Client: How does a small protein grip a surface made largely of alanine, proline and leucine, with exposed backbone and scattered charges? That is the problem posed by this site on a Tol-Pal system-associated acyl-CoA thioesterase from Alphaproteobacteria.

The target sequence is: MAKAMTESVPAAADGEGRIDGDRHLFDLRVYWEDTDAGGIVYHANYLRFFERARSDLLTCLGIRQQALLRDKGLAFAVTGMNLRFRRPAKLEDRLTVATRLEALGGASMTLDQTALRGGAEVLVQAQVRAALIDRDGRPRRLPDHISAAFAPVAATLSPNSSQISDTQQMLRRGHGN

My starting minibinder, of 69 residues, is: PKMEVRLAVIEDRGERRIYLVIKIGRVIYVYDLTKKGVFLILPNGEVKKLSKEEAKEKRQEALDWLRSQ

The two are predicted to dock like this:
Amino acid sequence: MAKAMTESVPAAADGEGRIDGDRHLFDLRVYWEDTDAGGIVYHANYLRFFERARSDLLTCLGIRQQALLRDKGLAFAVTGMNLRFRRPAKLEDRLTVATRLEALGGASMTLDQTALRGGAEVLVQAQVRAALIDRDGRPRRLPDHISAAFAPVAATLSPNSSQISDTQQMLRRGHGN
Amino acid sequence: PKMEVRLAVIEDRGERRIYLVIKIGRVIYVYDLTKKGVFLILPNGEVKKLSKEEAKEKRQEALDWLRSQ
Repeated sequence: MAKAMTESVPAAADGEGRIDGDRHLFDLRVYWEDTDAGGIVYHANYLRFFERARSDLLTCLGIRQQALLRDKGLAFAVTGMNLRFRRPAKLEDRLTVATRLEALGGASMTLDQTALRGGAEVLVQAQVRAALIDRDGRPRRLPDHISAAFAPVAATLSPNSSQISDTQQMLRRGHGN
Repeated sequence: PKMEVRLAVIEDRGERRIYLVIKIGRVIYVYDLTKKGVFLILPNGEVKKLSKEEAKEKRQEALDWLRSQ
């Protein structure tokens, strides 16, 4: 039998962040352009930090935004955001944006994003709603492969006897197609 | 590289969809356990739907993994 001689392990996604547990983590540093004259991050600039993290998340999940737009005429668009500002970030702070999938709808998703200082101190929390839209701005149903691509940042199924048993039963049954 | 395996759940319009997530270093494989068929999502964005035989094998692997927990 010839060895599996030419199939290498598929290349990892080339995002700058990382998946750790059920979250995507994206590191950044606060520069003067992010701050007011006193060196405090201006509230609107957290939206930019969160957007960069979402873009990196998609890269880490193998979702190529330019290809999606070019080949399918589809793009994700933010349709709503709620933020809570708990503590300010300051010039030269090192932040981590943690992103997790909260929920899917047919054409939309809700993401939880948190800006952390030092990996643990919560500065800003956001709930972000996004939708997949076509070139006319109409919502389009998430293809199953896109929905599945978010599983790495979805919540872990908590082990309890009924949930584990139901999963095991489903796996043992197999589905006919 | 270290292999990490977990079951993930997504709330989708009031339904729970369950995925087996396998991470080997920076490479992540995702198996959709609630829809017809099982598919593999490669880190490069490529999606492969598994045949019935491949899906049966992967289901057995997932069951063995669950029993080892």

Consultant: Nonpolar surface needs covering, while polar groups need partners if they are buried. All the structures and outcomes here are computed, and none comes from measurement. Each round edits the best binder so far, the parent sequence, and is compared with it.

Client: Start with V9L, in the binder's first strand. Is it a predicted upgrade or downgrade for binding?

Consultant: Neither; a sideways move, so the parent sequence stays. Valine makes a backbone hydrogen bond with target A155 and packs against A155 and L157. Leucine keeps the bond and the L157 contact but gives up packing on A155. Backbone pairing needs no particular side chain, which may explain the tolerance.

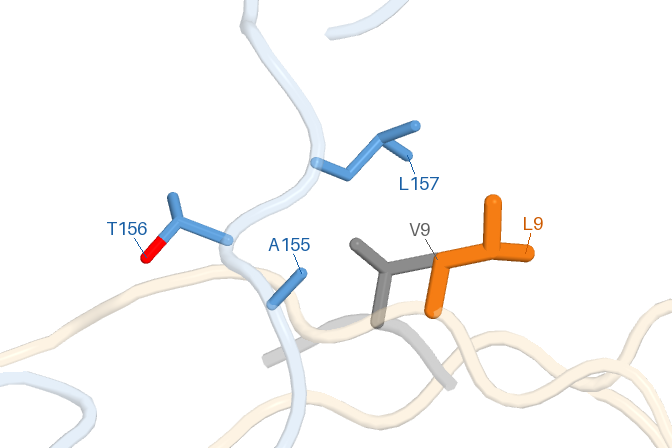
V9L beside target A155, T156 and L157, with the old side chain gray, the new one orange and target residues blue. Here and below, any dashes link polar atoms that lie close in one sampled model; some don't hold up in repeat predictions, and the text doesn't count them.

Client: Weaker or stronger in the predictions: the binder with Y19K and R26M?

Consultant: Much weaker, and both edits are dropped. Binder Y19, in the second strand, lies against target A148 and A151, while the loop residue R26 only grazes target A13, D14 and G15. The variant has no reliable modelled placement. A charge against two alanines is a plausible cause, but the edits are not separated.

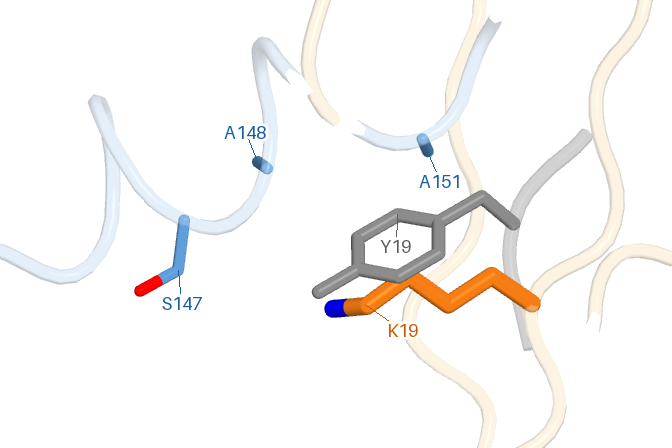
Y19K with target S147, A148 and A151.

Client: Comment on whether R13M with Y19R favours or disfavours predicted binding.

Consultant: The pair strongly disfavours it and is discarded. Binder R13, in a loop, originally touches target G106, but the new contacts are unknown because the binder's position becomes uncertain. R13M may contribute, though both variants with a positive charge at 19 fare badly, suggesting that the alanine patch prefers a nonpolar cover.

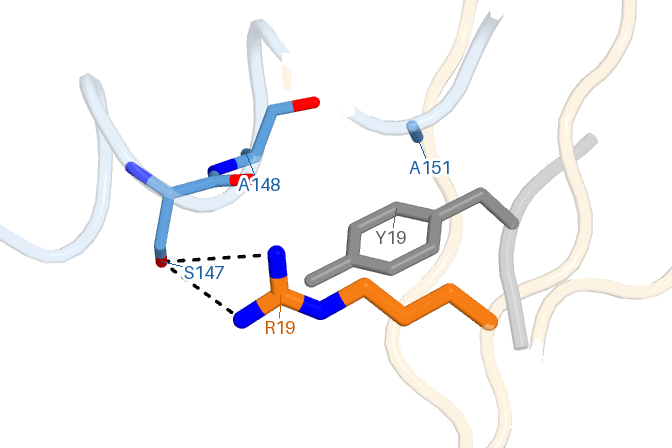
Y19R near target S147, A148 and A151.

Client: Is R6N expected to be deleterious to binding?

Consultant: Yes, deleterious, so arginine stays. From the first strand, binder R6 rests against target D22 and hydrogen-bonds to T156 and the backbone of A151, P152 and A154. With asparagine, no dependable complex emerges. It is polar too, but probably too short to span those partners.

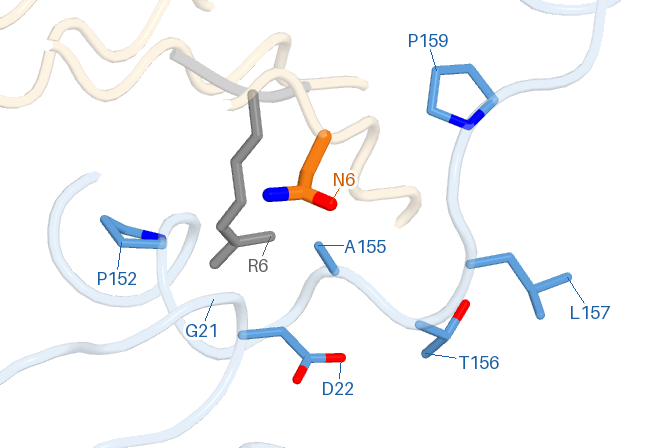
R6N amid target D22, P152, A155, T156 and L157.

Client: Is R26L alone an upgrade or a downgrade, as modelled?

Consultant: Neither, and it is not kept. The binder loop's faint touch on target A13 to G15 disappears, as does the packing of binder A8 on target A151. Arginine seems dispensable here, which points suspicion at Y19K in the earlier pair, although leucine is not methionine.

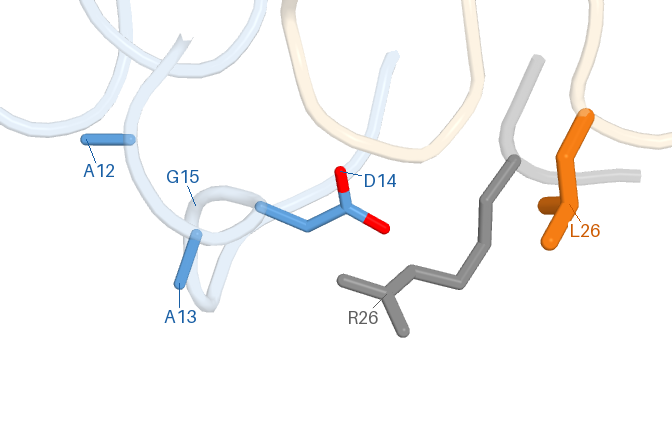
R26L beside target A12, A13, D14 and G15.

Client: With Y19M and L63A, is predicted binding weaker or stronger?

Consultant: Neither, so the parent sequence is unchanged. Methionine covers target A148 and A151 as tyrosine does, which suggests that an aromatic ring is optional. In the binder's helix, alanine at 63 still touches target L171 and R172 but loses leucine's contact with Q168. Opposing effects of the two edits could be cancelling.

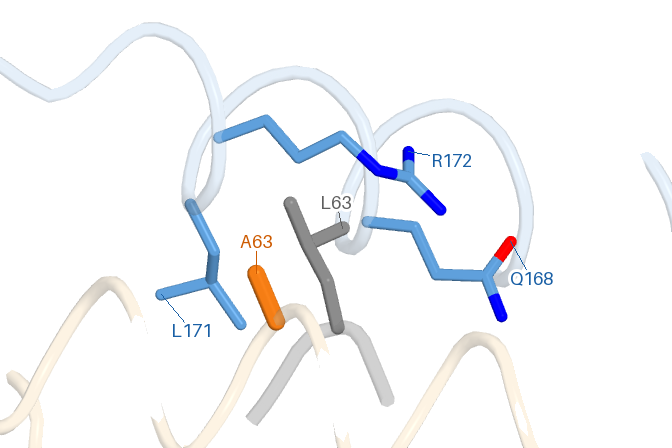
L63A facing target Q168, L171 and R172.

Client: Comment on whether the predictions have R6W favouring or disfavouring binding.

Consultant: It disfavours binding heavily and is set aside. The modelled placement is too uncertain to give tryptophan any contacts. Size evidently cannot substitute for arginine: a rigid ring system probably cannot reproduce its hydrogen bonds to the target backbone around P152.

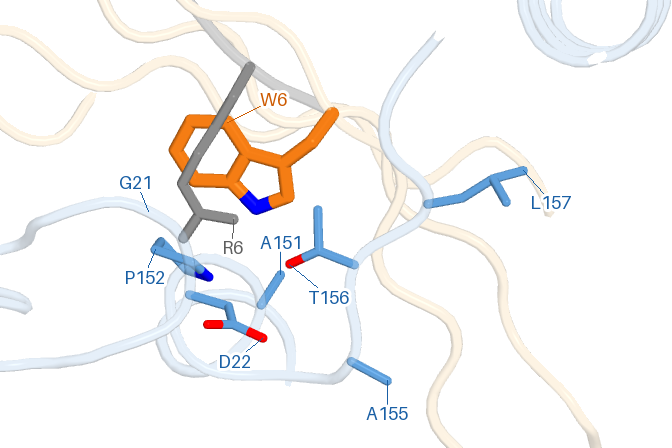
R6W among target D22, A151, P152, A155 and T156.

Client: Is L42H predicted to be deleterious?

Consultant: No; it is highly advantageous, and it enters the parent sequence. Neither leucine nor histidine at this fourth-strand position holds a steady target contact in this round. Elsewhere, binder V47 gains a backbone hydrogen bond with target G62 and packs on A149, while binder K35 approaches the like-charged target R141. The benefit may be indirect; histidine's own contacts do not explain it.

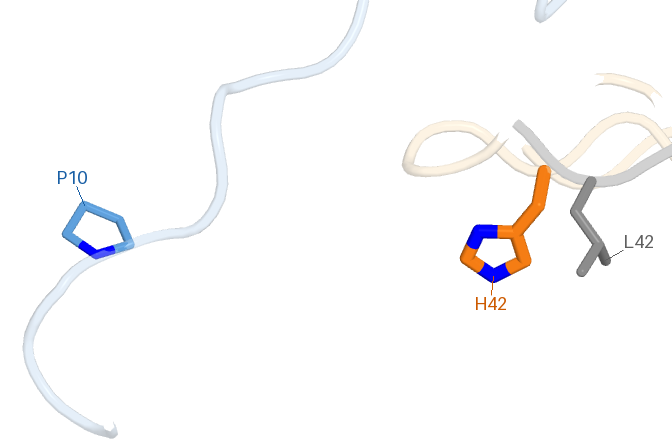
L42H with target P10.

Client: Are R6L and V9I together a computed upgrade or downgrade?

Consultant: A large downgrade, and neither is kept. There is no trustworthy arrangement from which to read new contacts. Leucine's side chain cannot form any of the hydrogen bonds of binder R6. Given the other replacements at 6, and the tolerance of leucine at 9, R6L is the likelier cause, though V9I is not cleared.

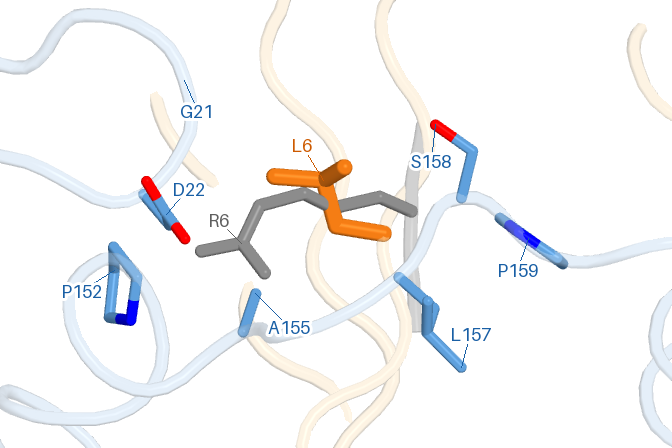
R6L near target G21, D22, P152, A155 and L157.

Client: Weaker or stronger, by prediction: the binder with V9T and D12K?

Consultant: Much stronger, and both join L42H in the parent sequence. Threonine keeps the backbone bond to target A155 and the contact with L157, though it no longer packs on A155. Further along the first strand, aspartate at 12 only brushes target L104 to G106, whereas lysine packs on L104 and G105 and hydrogen-bonds to S147. Its long stem and polar tip seem suited to that mixed surface, but the gain belongs to the pair.

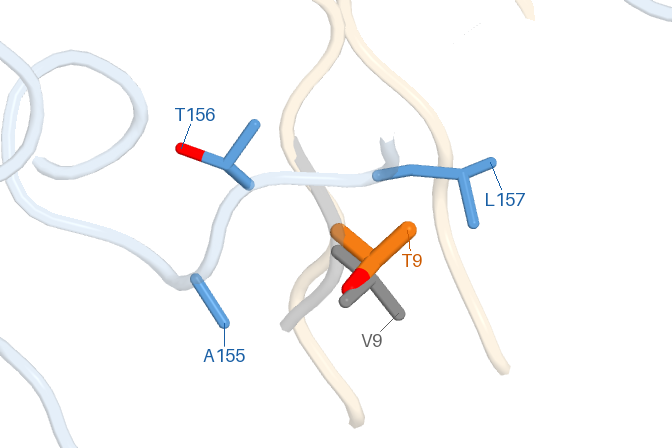
V9T alongside target A155, T156 and L157.

Client: Comment on whether I41V is expected to favour or disfavour binding.

Consultant: It disfavours binding, so isoleucine remains. Binder I41, in the fourth strand, packs against target L61, A149 and P152. Valine retains L61 and A149 but loses P152, and contacts also change around binder E46 and V47. The missing carbon probably leaves this nonpolar patch less well filled.

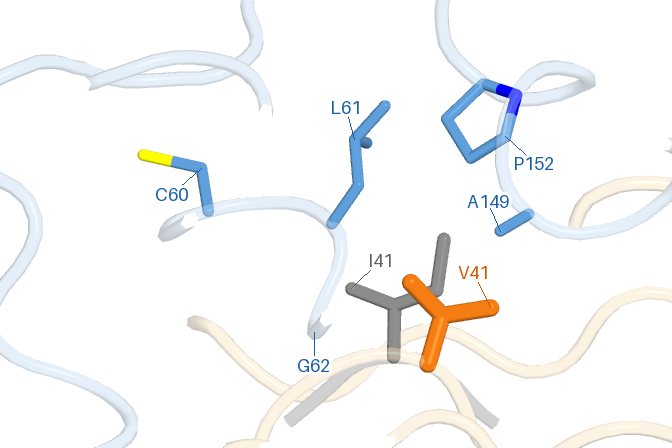
I41V with target C60, L61, G62, A149 and P152.

Client: Is K49R deleterious to modelled binding?

Consultant: Yes, severely, and it is dropped. Neither residue at this fifth-strand position contacts the target steadily, and the charge is unchanged. Yet binder E46 loses target R64, binder K56 loses target H175, and binder R59 loses its hydrogen bond to the backbone of target G174. The local contacts do not say why.

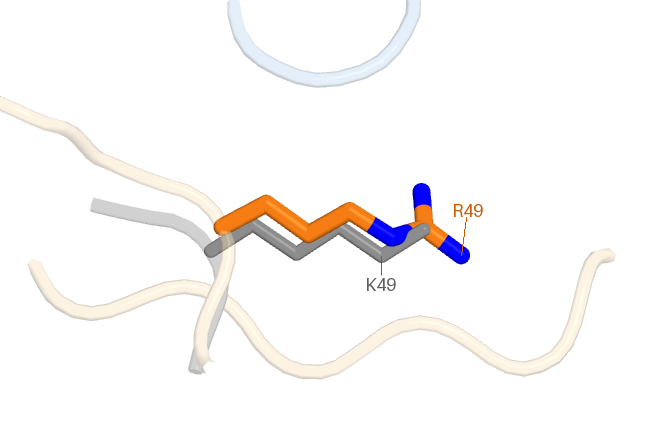
K49R, with no target residue close enough to be drawn.

Client: For predicted binding, is P43S an upgrade or a downgrade?

Consultant: A steep downgrade, so proline stays. The backbone of this binder loop residue hydrogen-bonds to target R64, while serine merely skims target D14, G15, T59 and C60. Some contacts appear elsewhere, but binder K23 loses its bond to target I19 and binder L33 leaves target L171. Proline's rigidity may hold the loop in a useful shape.

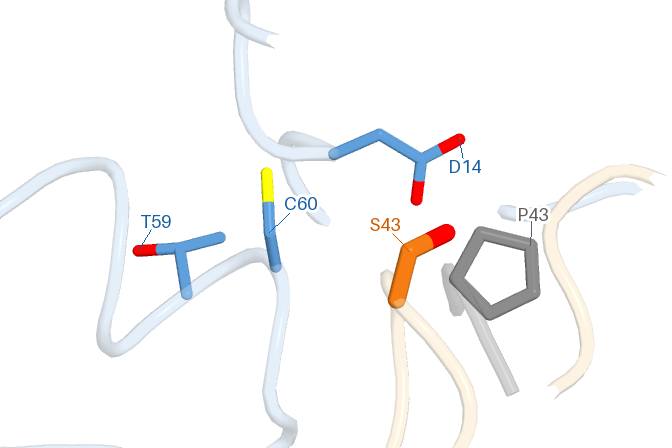
P43S near target D14, T59 and C60.

Client: Does I10W make the computed binding weaker or stronger?

Consultant: Far weaker, and it is not carried forward. Binder I10, in the first strand, sits against target L101, L104, A151 and A154. Tryptophan touches all these and adds S147, but binder E11 loses its backbone bond to target L104, and binder K12 stops packing there. The larger ring probably pushes the strand away.

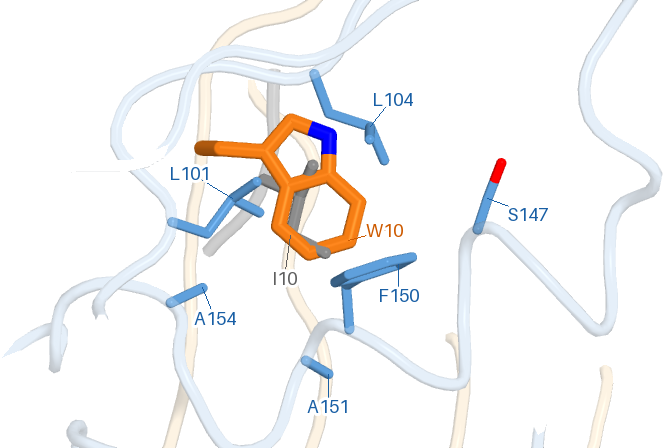
I10W among target L101, L104, S147, A151 and A154.

Client: Comment on whether D32Q favours or disfavours binding in the model.

Consultant: It favours binding and is added to the parent sequence. This third-strand position has no steady target contact before or after, but the binder shifts. Binder A8, R16 and I41 gain target A151, Q163 and H145 respectively. Meanwhile binder F39 leaves target H145 and A148, and binder E11 loses its bond to L104, so that bond is not indispensable. Removing the negative charge may act indirectly, but the cause is unclear.

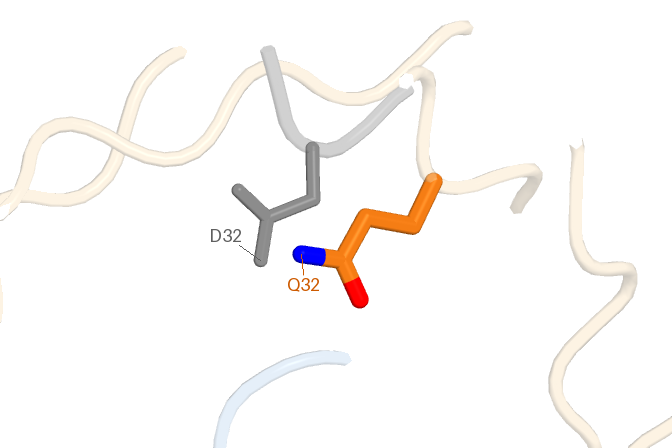
D32Q, with no target residue near enough to appear.

Client: Is K12H deleterious to predicted binding?

Consultant: No, it is neutral, and lysine is retained. In the current parent sequence, K12 packs on target L104, forms a salt bridge with D144, and hydrogen-bonds to S147 and the L142 backbone. Histidine keeps only the L104 packing. Those polar contacts therefore seem less important than they look.

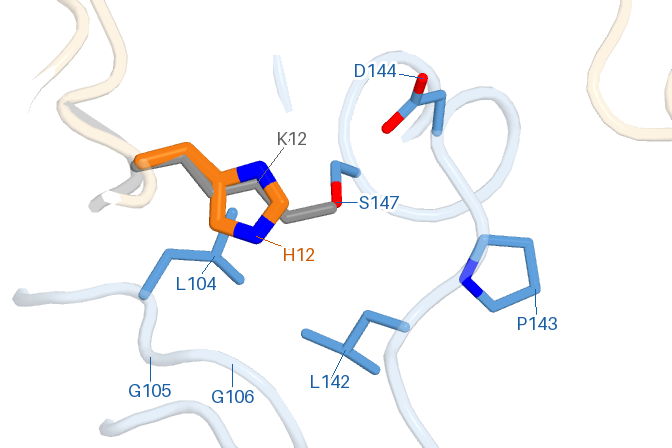
K12H with target L104, L142, D144 and S147.

Client: Which design comes out best overall?

Consultant: The one carrying V9T, D12K, D32Q and L42H, with a confidently modelled interface and far better predicted binding than the start.

Its sequence is: PKMEVRLATIEKRGERRIYLVIKIGRVIYVYQLTKKGVFLIHPNGEVKKLSKEEAKEKRQEALDWLRSQ

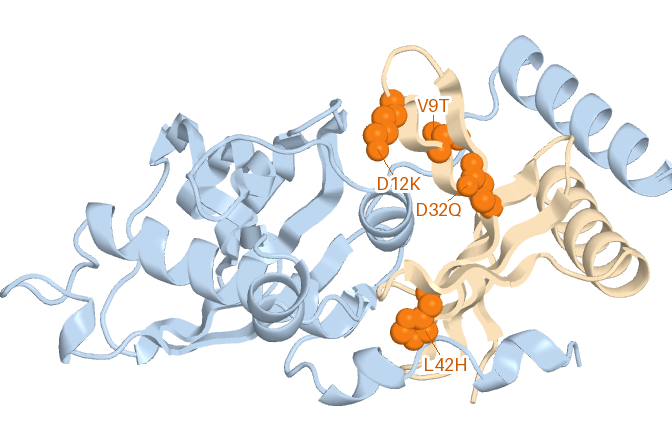
The final complex, with the target pale blue, the binder pale orange and side chains that differ from the start as orange spheres.

Client: What does this target want from a binder?

Consultant: The predictions favour a first strand whose backbone pairs with target A155 and L157 through binder positions 9 and 7, with arginine at 6 bonding to the target backbone around P152. Position 9 accepts valine, leucine or, alongside K12, threonine. Position 12 does about equally well with lysine or histidine against target L104.

The nonpolar surface is best covered by isoleucine at binder positions 10 and 41, and by an uncharged, largely nonpolar residue such as tyrosine or methionine at 19. The binder's helix adds packing on target L171 through R59, A62 and L63. The predictions also favour Q32, H42, P43 and K49 in the binder, for reasons that may be indirect.

They argue against replacing binder R6, putting a positive charge at 19, enlarging I10 to tryptophan, shortening I41, loosening the loop at P43, or assuming that a mild swap such as K49R is safe because it makes no target contact.